Scientist: The target is the TFIIS N-terminal domain of human Elongin-A2. How does the starting design, a 93-residue minibinder, sit on it?

Target: STTLHAVEKLQVRLATKTEPKKLEKYLQKLSALPMTADILAETGIRKTVKRLRKHQHVGDFARDLAARWKKLVLVD

Starting design: MKMREVLDNILVFEVPKGLQIVVLKKGYRKKKDPNKPKSYLKFFLSFKDNPELVIEVGQINFTEEKISFKVFKKESEKVAKEIKKKALKELEQ

A model of the two together, with the target as the first chain:
Amino acid sequence: STTLHAVEKLQVRLATKTEPKKLEKYLQKLSALPMTADILAETGIRKTVKRLRKHQHVGDFARDLAARWKKLVLVD
Amino acid sequence: MKMREVLDNILVFEVPKGLQIVVLKKGYRKKKDPNKPKSYLKFFLSFKDNPELVIEVGQINFTEEKISFKVFKKESEKVAKEIKKKALKELEQ
């Protein structure tokens, strides 16, 4: 799907060394996507975002995003 | 020369000249679909000089009965074959 492709490309960008400003940009783009439980299960992007929770600059954003996605998995 | 990280279904291979190969390990779908592989790996090229550029180069499908390979871009065929070999070896345990 279009969303799946967008998530995969962002996952690749997040998995490589990335400047703090770009990390924020990529997380904002992830947050705006129509995420589903199926995409979270297929990609594993949730674990990638959870690792960023301890990041100095994007930790709070990553924490909030991971919490929102946790609701998607638990409800479905 | 190469560095591999296994992190949350992701493998990263660093190769010369700022090229990185990122392998996404894909999980199963919620409901079994006979037309879809049981699991699969997707291969992407990433460039340190231009991290916005991400190119999907191929896919390895695992079914219950066989493993099949797809290469999506001809210019990446040699690189994709080497990386498929290494990724399969590392992920088989």

Colleague: All structures and binding outcomes here come from a prediction model, with nothing measured. The binder lays its strands across the target's helices. Its Ile10, Val22, Leu24, Phe44 and Val54 cover a patch around target Gln11, Val12 and Ala15. Binder Lys26 and Lys42 form salt bridges with target Glu8, while binder Tyr40 and the Gly27 backbone hydrogen-bond to target Glu42. From a loop, binder Glu52 reaches target Arg13, Lys25 and Tyr26.

Scientist: What does L7Y/D8R/Q20T do to that starting design?

Colleague: It ranks about the same. On the binder's first strand, Tyr7 rests against target Thr48 and Arg51, where leucine only grazes the latter. But binder Arg8 puts a positive charge near target Lys47, and binder Thr20 largely withdraws from target Thr16. These effects may cancel, and the start remains the incumbent.

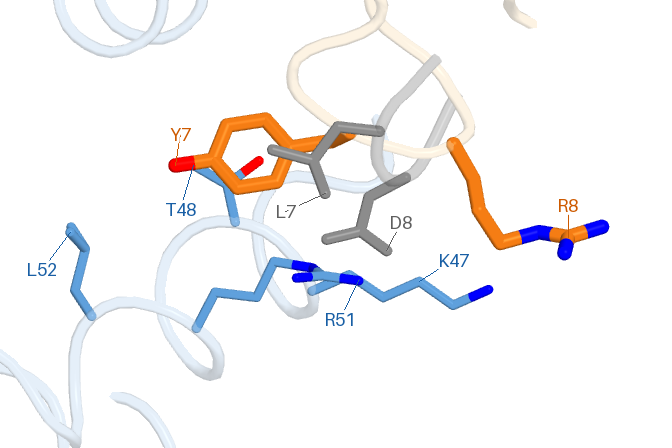
L7Y and D8R beside target Lys47, Thr48 and Arg51, with old side chains gray, new ones orange and target residues blue. Throughout, dashed lines are the polar contacts of just the one model drawn; the text goes by what most predictions agree on, which may be fewer bonds.

Scientist: And S46T/E52V?

Colleague: That pair is predicted to impair binding. Binder Val52 keeps the backbone hydrogen bond to target Arg13 but gives up glutamate's salt bridges and its hold on target Tyr26. On the fourth strand, binder Thr46 skims target Val12 and Thr16, as serine does. This design alone cannot apportion the blame.

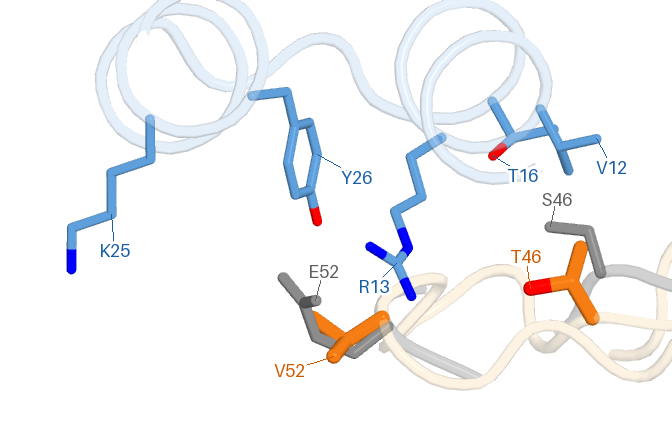
E52V and S46T with target Val12, Arg13, Thr16, Lys25 and Tyr26.

Scientist: How about L7I/K30H/S46G?

Colleague: The ranking hardly moves. Binder Ile7 settles against target Ala15, Gly46 loses serine's faint contacts, and loop position 30 has no lasting partner either way. Binder Asp8 gains a salt bridge to target Lys47, perhaps offsetting the packing lost by binder Leu24.

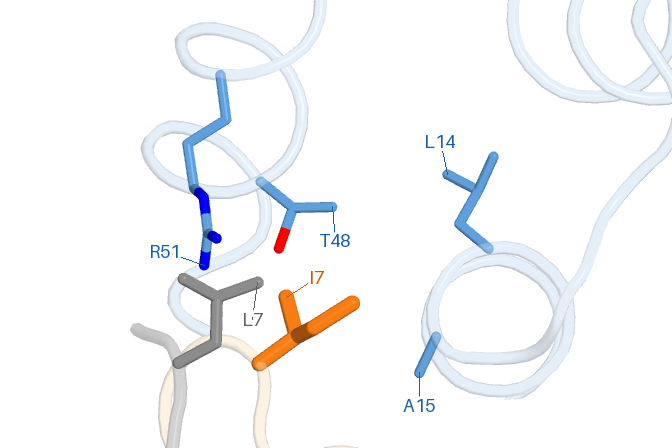
L7I with target Leu14, Ala15, Thr48 and Arg51.

Scientist: What happens with S46P/E52D?

Colleague: It ranks worse. The model cannot place this binder reliably, so there are no new contacts to read. Proline may disturb the strand, and aspartate has less reach than glutamate toward the target's basic residues, but both explanations are inferences.

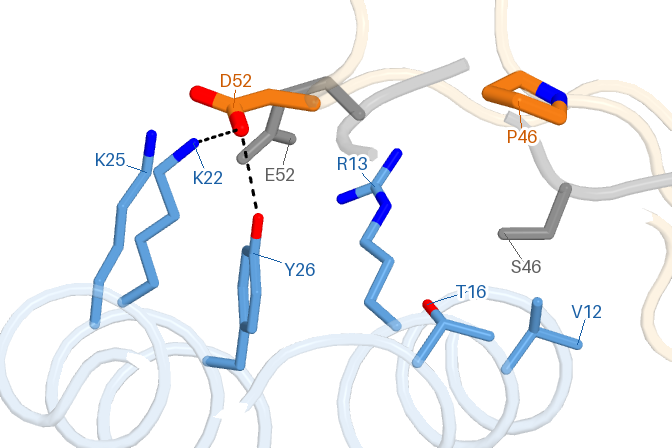
E52D and S46P with target Val12, Arg13, Thr16 and Lys25.

Scientist: What about E77I, in the binder's helix?

Colleague: Predicted binding is essentially unchanged. Neither glutamate nor isoleucine has a steady contact with the target there, so trading charge for a hydrophobic group has nothing obvious to act on.

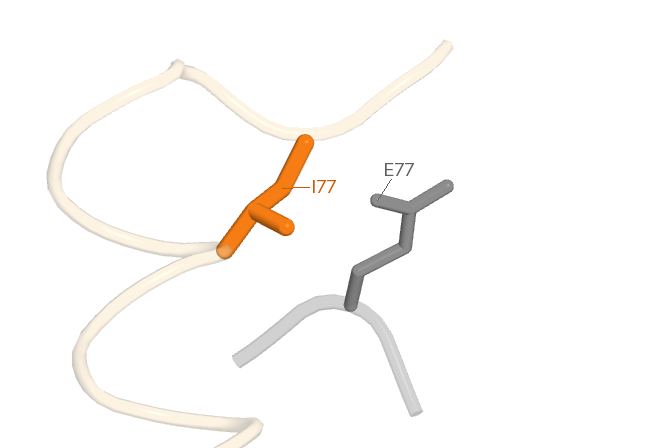
E77I, with the old binder overlaid on the new pose and no target residue near enough to draw.

Scientist: And S46T by itself?

Colleague: By the model, it is less likely to bind. Threonine brushes the same target residues as serine, so the local contacts do not explain why. Elsewhere, binder Tyr40 lets go of target Glu42, and binder Gln20 of target Thr16. This mutation could account for the earlier setback with S46T/E52V.

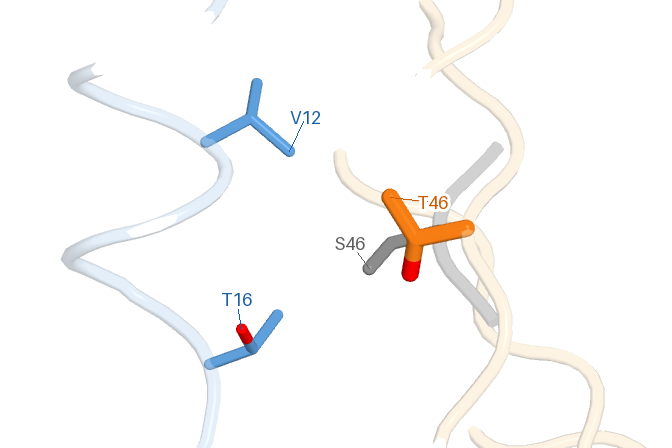
S46T beside target Val12 and Thr16.

Scientist: How does S46G/P51D/E52D fare?

Colleague: It comes out about level with the incumbent. Binder Gly46 makes no steady contact, and Asp52 keeps the salt bridge to target Lys25 but loses the one to Arg13. Binder Asp51 replaces a lightly touching proline and pairs with target Lys17 and Lys22, which may compensate.

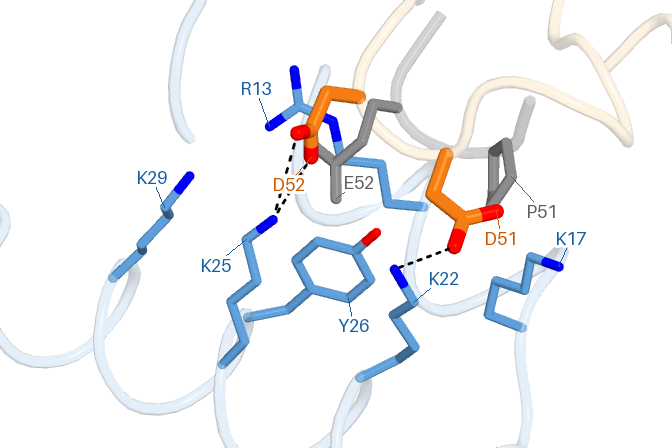
E52D and P51D with target Arg13, Lys17, Lys22 and Lys25.

Scientist: What does R29Y do?

Colleague: It makes little difference to the ranking. Arginine and tyrosine both merely graze target Glu42 from this binder loop, so the ring finds no substantial packing.

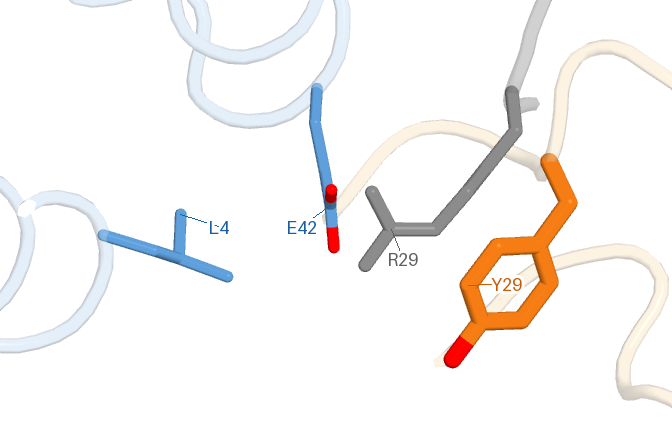
R29Y with target Leu4 and Glu42.

Scientist: And K42N/V54W?

Colleague: That design ranks far worse, and its placement is uncertain. Asparagine removes the charge that pairs binder Lys42 with target Glu8. Tryptophan may be too bulky where binder Val54 fits against target Lys9, Val12 and Arg13. Either mutation, or both, could be responsible.

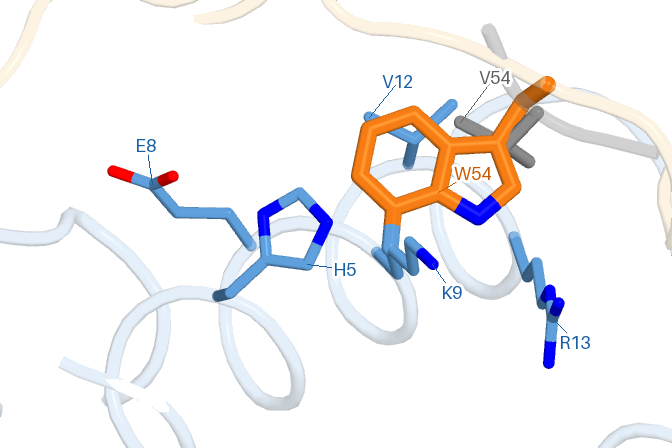
V54W with target Glu8, Lys9, Val12 and Arg13.

Scientist: What about S46I/E52D?

Colleague: The model finds it about as likely to bind as the incumbent. Binder Ile46 makes fuller contact with target Thr16 than serine does. Binder Asp52 forms salt bridges with target Lys22 and Lys25, in place of Arg13 and Lys25, and still hydrogen-bonds to Tyr26. Binder Gln20 and Val22 lose packing, so this looks like an even trade.

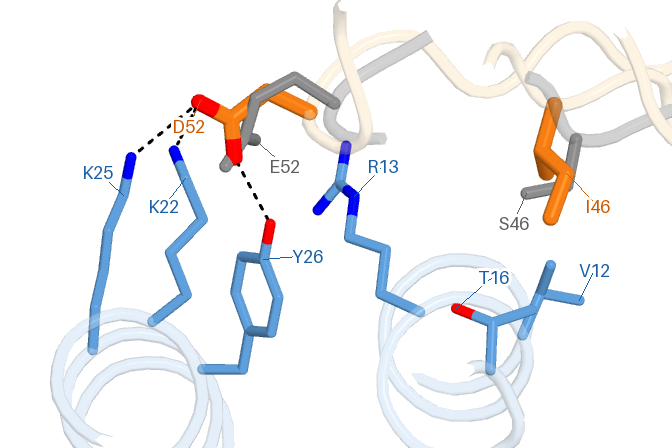
E52D and S46I with target Arg13, Thr16, Lys22, Lys25 and Tyr26.

Scientist: How does F44Y/E52D compare?

Colleague: It is predicted to impair binding. On the fourth strand, binder Tyr44 stays against target Val12 but swaps phenylalanine's packing against Glu8 for a hydrogen bond. Binder Asp52 lacks the salt bridge to target Arg13. The hydroxyl's own effect is not isolated.

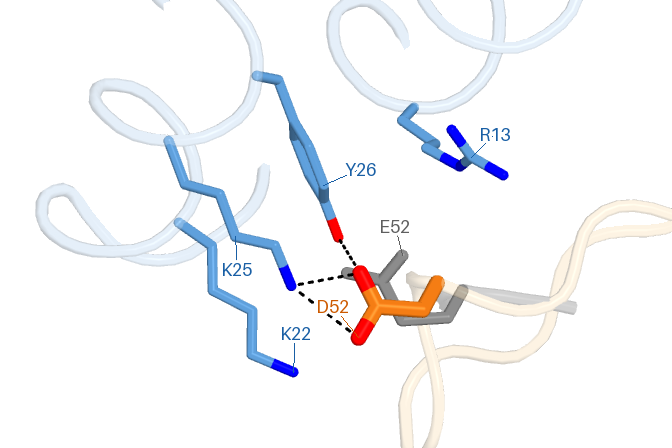
E52D with target Arg13, Lys22, Lys25 and Tyr26.

Scientist: And E52R?

Colleague: This one ranks worse. The backbone bond to target Arg13 survives, but the salt bridges go, and arginine sits near target Lys25 and Lys29. Repulsion between positive charges is a plausible cause.

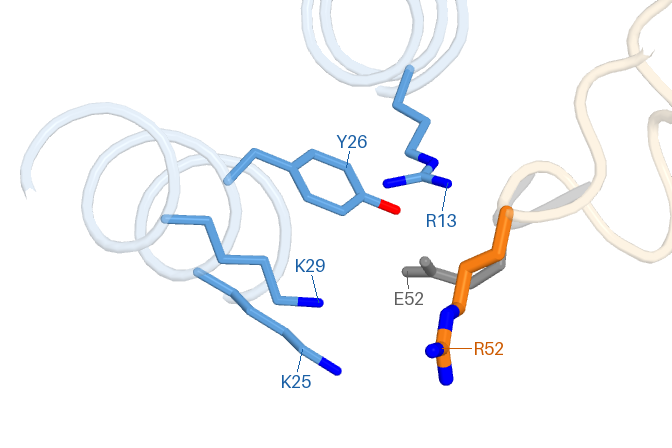
E52R with target Arg13, Lys25, Tyr26 and Lys29.

Scientist: What does E52D do alone?

Colleague: By the model, it makes the design far less likely to bind. No dependable pose emerges. A shorter reach may matter, yet some combinations containing this aspartate rank level with the start, so its effect seems to depend on the accompanying mutations.

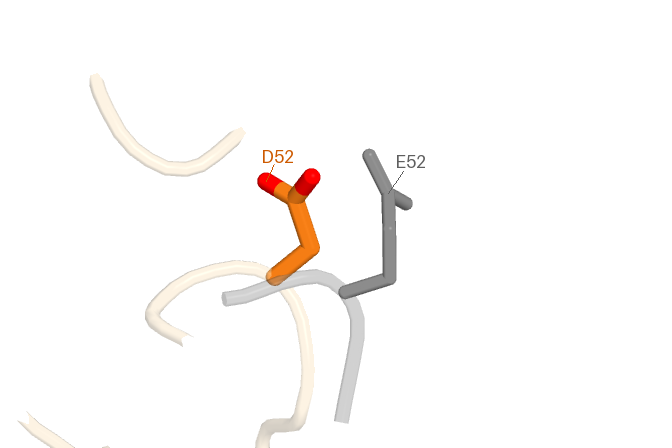
E52D, with the old binder superimposed on the new pose and no target residue close enough to show.

Scientist: How about K48N/E52V?

Colleague: It ranks better and becomes the incumbent. Binder loop position 48 has no steady target contact before or after, and Val52 retains only the backbone bond to target Arg13, so glutamate's salt bridges appear dispensable here. Elsewhere, the binder's Val6 backbone bonds to target Arg51, and binder Leu7 and Asp8 engage target Lys47. Similar gains appear in designs that rank no better, so they are an incomplete explanation, and neither mutation earns sole credit.

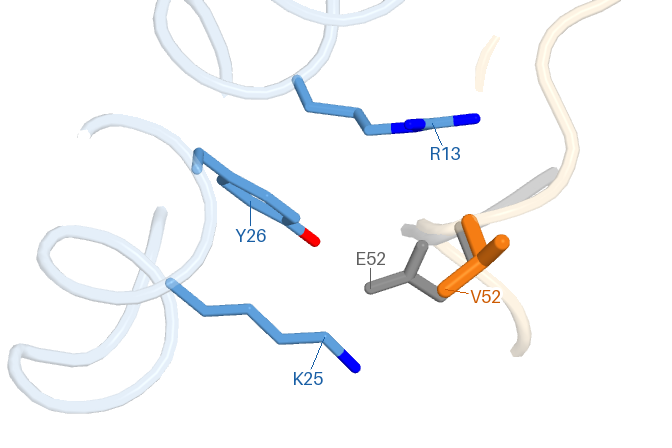
E52V with target Arg13, Lys25 and Tyr26.

Scientist: On that background, what does L7E/K25H/Y28H do?

Colleague: The three together are predicted to impair binding. Binder Glu7 gains a salt bridge to target Arg51 but loses leucine's packing against Lys47 and Thr48. Neither histidine keeps contact with target Glu42, which binder Lys25 grazes and Tyr28 leans on in the incumbent. The lost packing may outweigh the new charge pair.

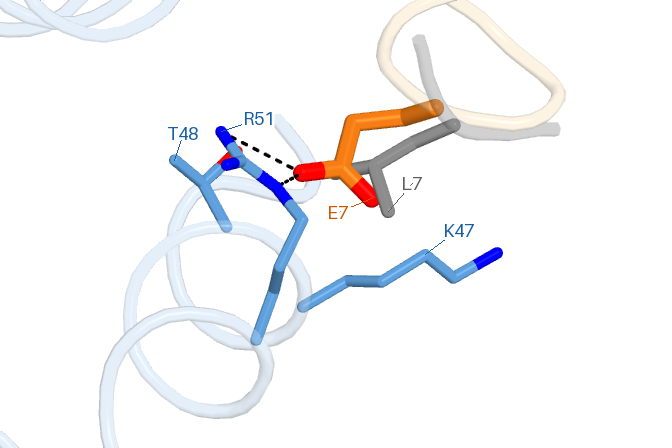
L7E with target Lys47, Thr48 and Arg51.

Scientist: And K84A?

Colleague: The design is more likely to bind, by the model, and the mutation is carried forward. Neither lysine nor alanine at this binder helix position has a steady target contact, so the contacts leave the gain unexplained.

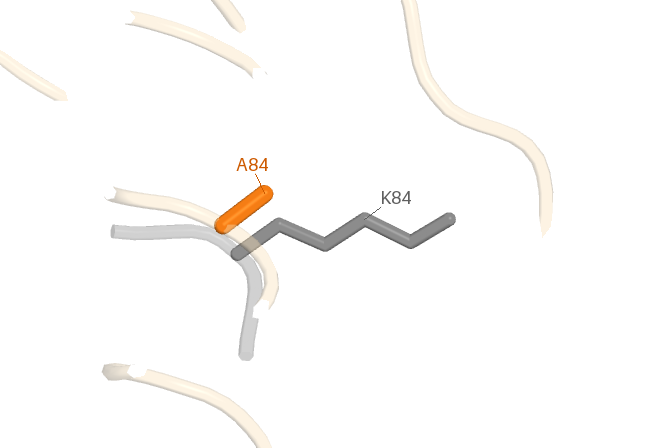
K84A, with no target residue near enough to draw.

Scientist: What happens with L24A?

Colleague: It ranks far worse, so leucine stays. From the third strand, binder Leu24 lies against target Gln11 and Val12, while alanine holds neither. Shortening it probably leaves a gap in the hydrophobic packing. The salt bridge from binder Asp8 to target Lys47 also disappears.

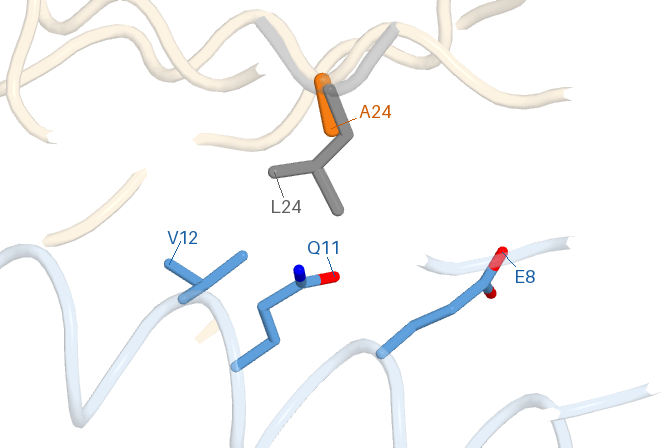
L24A with target Glu8, Gln11 and Val12.

Scientist: And M3I/T63Q/S76A?

Colleague: That set is predicted to improve binding greatly, and it is kept. The positions lie in the binder's first strand, a loop and the helix, and none has a lasting target contact before or after. Binder Arg4 gains a hydrogen bond to the backbone of target Ala15, and binder Lys26 now rests on target Glu42. An indirect effect through the binder's fold is possible, but no single mutation can be credited.

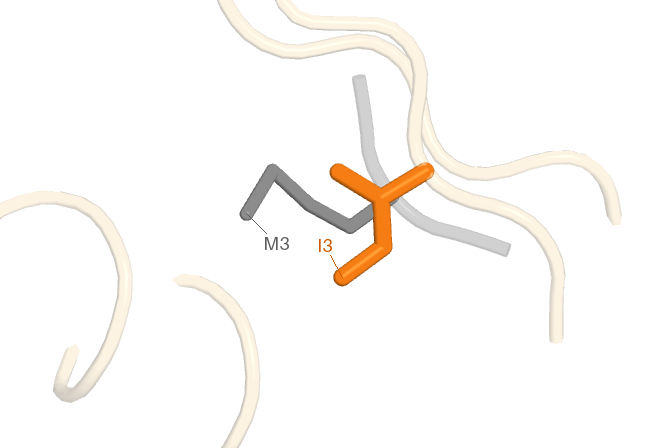
M3I, with no target residue close enough to show.

Scientist: Which design is best overall?

Colleague: The one carrying M3I/K48N/E52V/T63Q/S76A/K84A. It ranks far better than the start, and its interface is confidently predicted.

Final design: MKIREVLDNILVFEVPKGLQIVVLKKGYRKKKDPNKPKSYLKFFLSFNDNPVLVIEVGQINFQEEKISFKVFKKEAEKVAKEIAKKALKELEQ

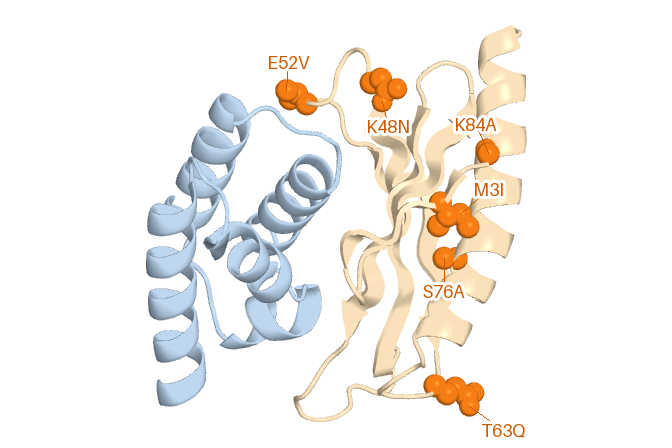
The whole final complex, with the target pale blue, the binder pale orange and side chains that differ from the start as orange spheres.

Scientist: So what does this target want from a binder?

Colleague: The predictions favor hydrophobic cover over target Gln11, Val12 and Ala15, supplied by binder Ile10, Val22, Leu24, Phe44 and Val54, with the clearest evidence for Leu24. Around that patch, the binder's positive Lys26 and Lys42 meet target Glu8, and its Tyr28, Tyr40 and Gly27 backbone hydrogen-bond to target Glu42. Binder Leu7 adds packing along target Lys47, Thr48 and Arg51, and the acidic binder Asp8 pairs with that lysine. At binder position 52, the backbone bond to target Arg13 persists in every reliable pose, and valine serves when accompanied by K48N.

They disfavor L24A, S46T, E52R and E52D as single mutations, and K42N/V54W and L7E/K25H/Y28H as sets. That suggests preserving snug packing and keeping positive charge away from target Lys25 and Lys29. Extra salt bridges do not guarantee a better ranking, and most of the retained mutations make no steady target contact, so positions outside the interface deserve attention too.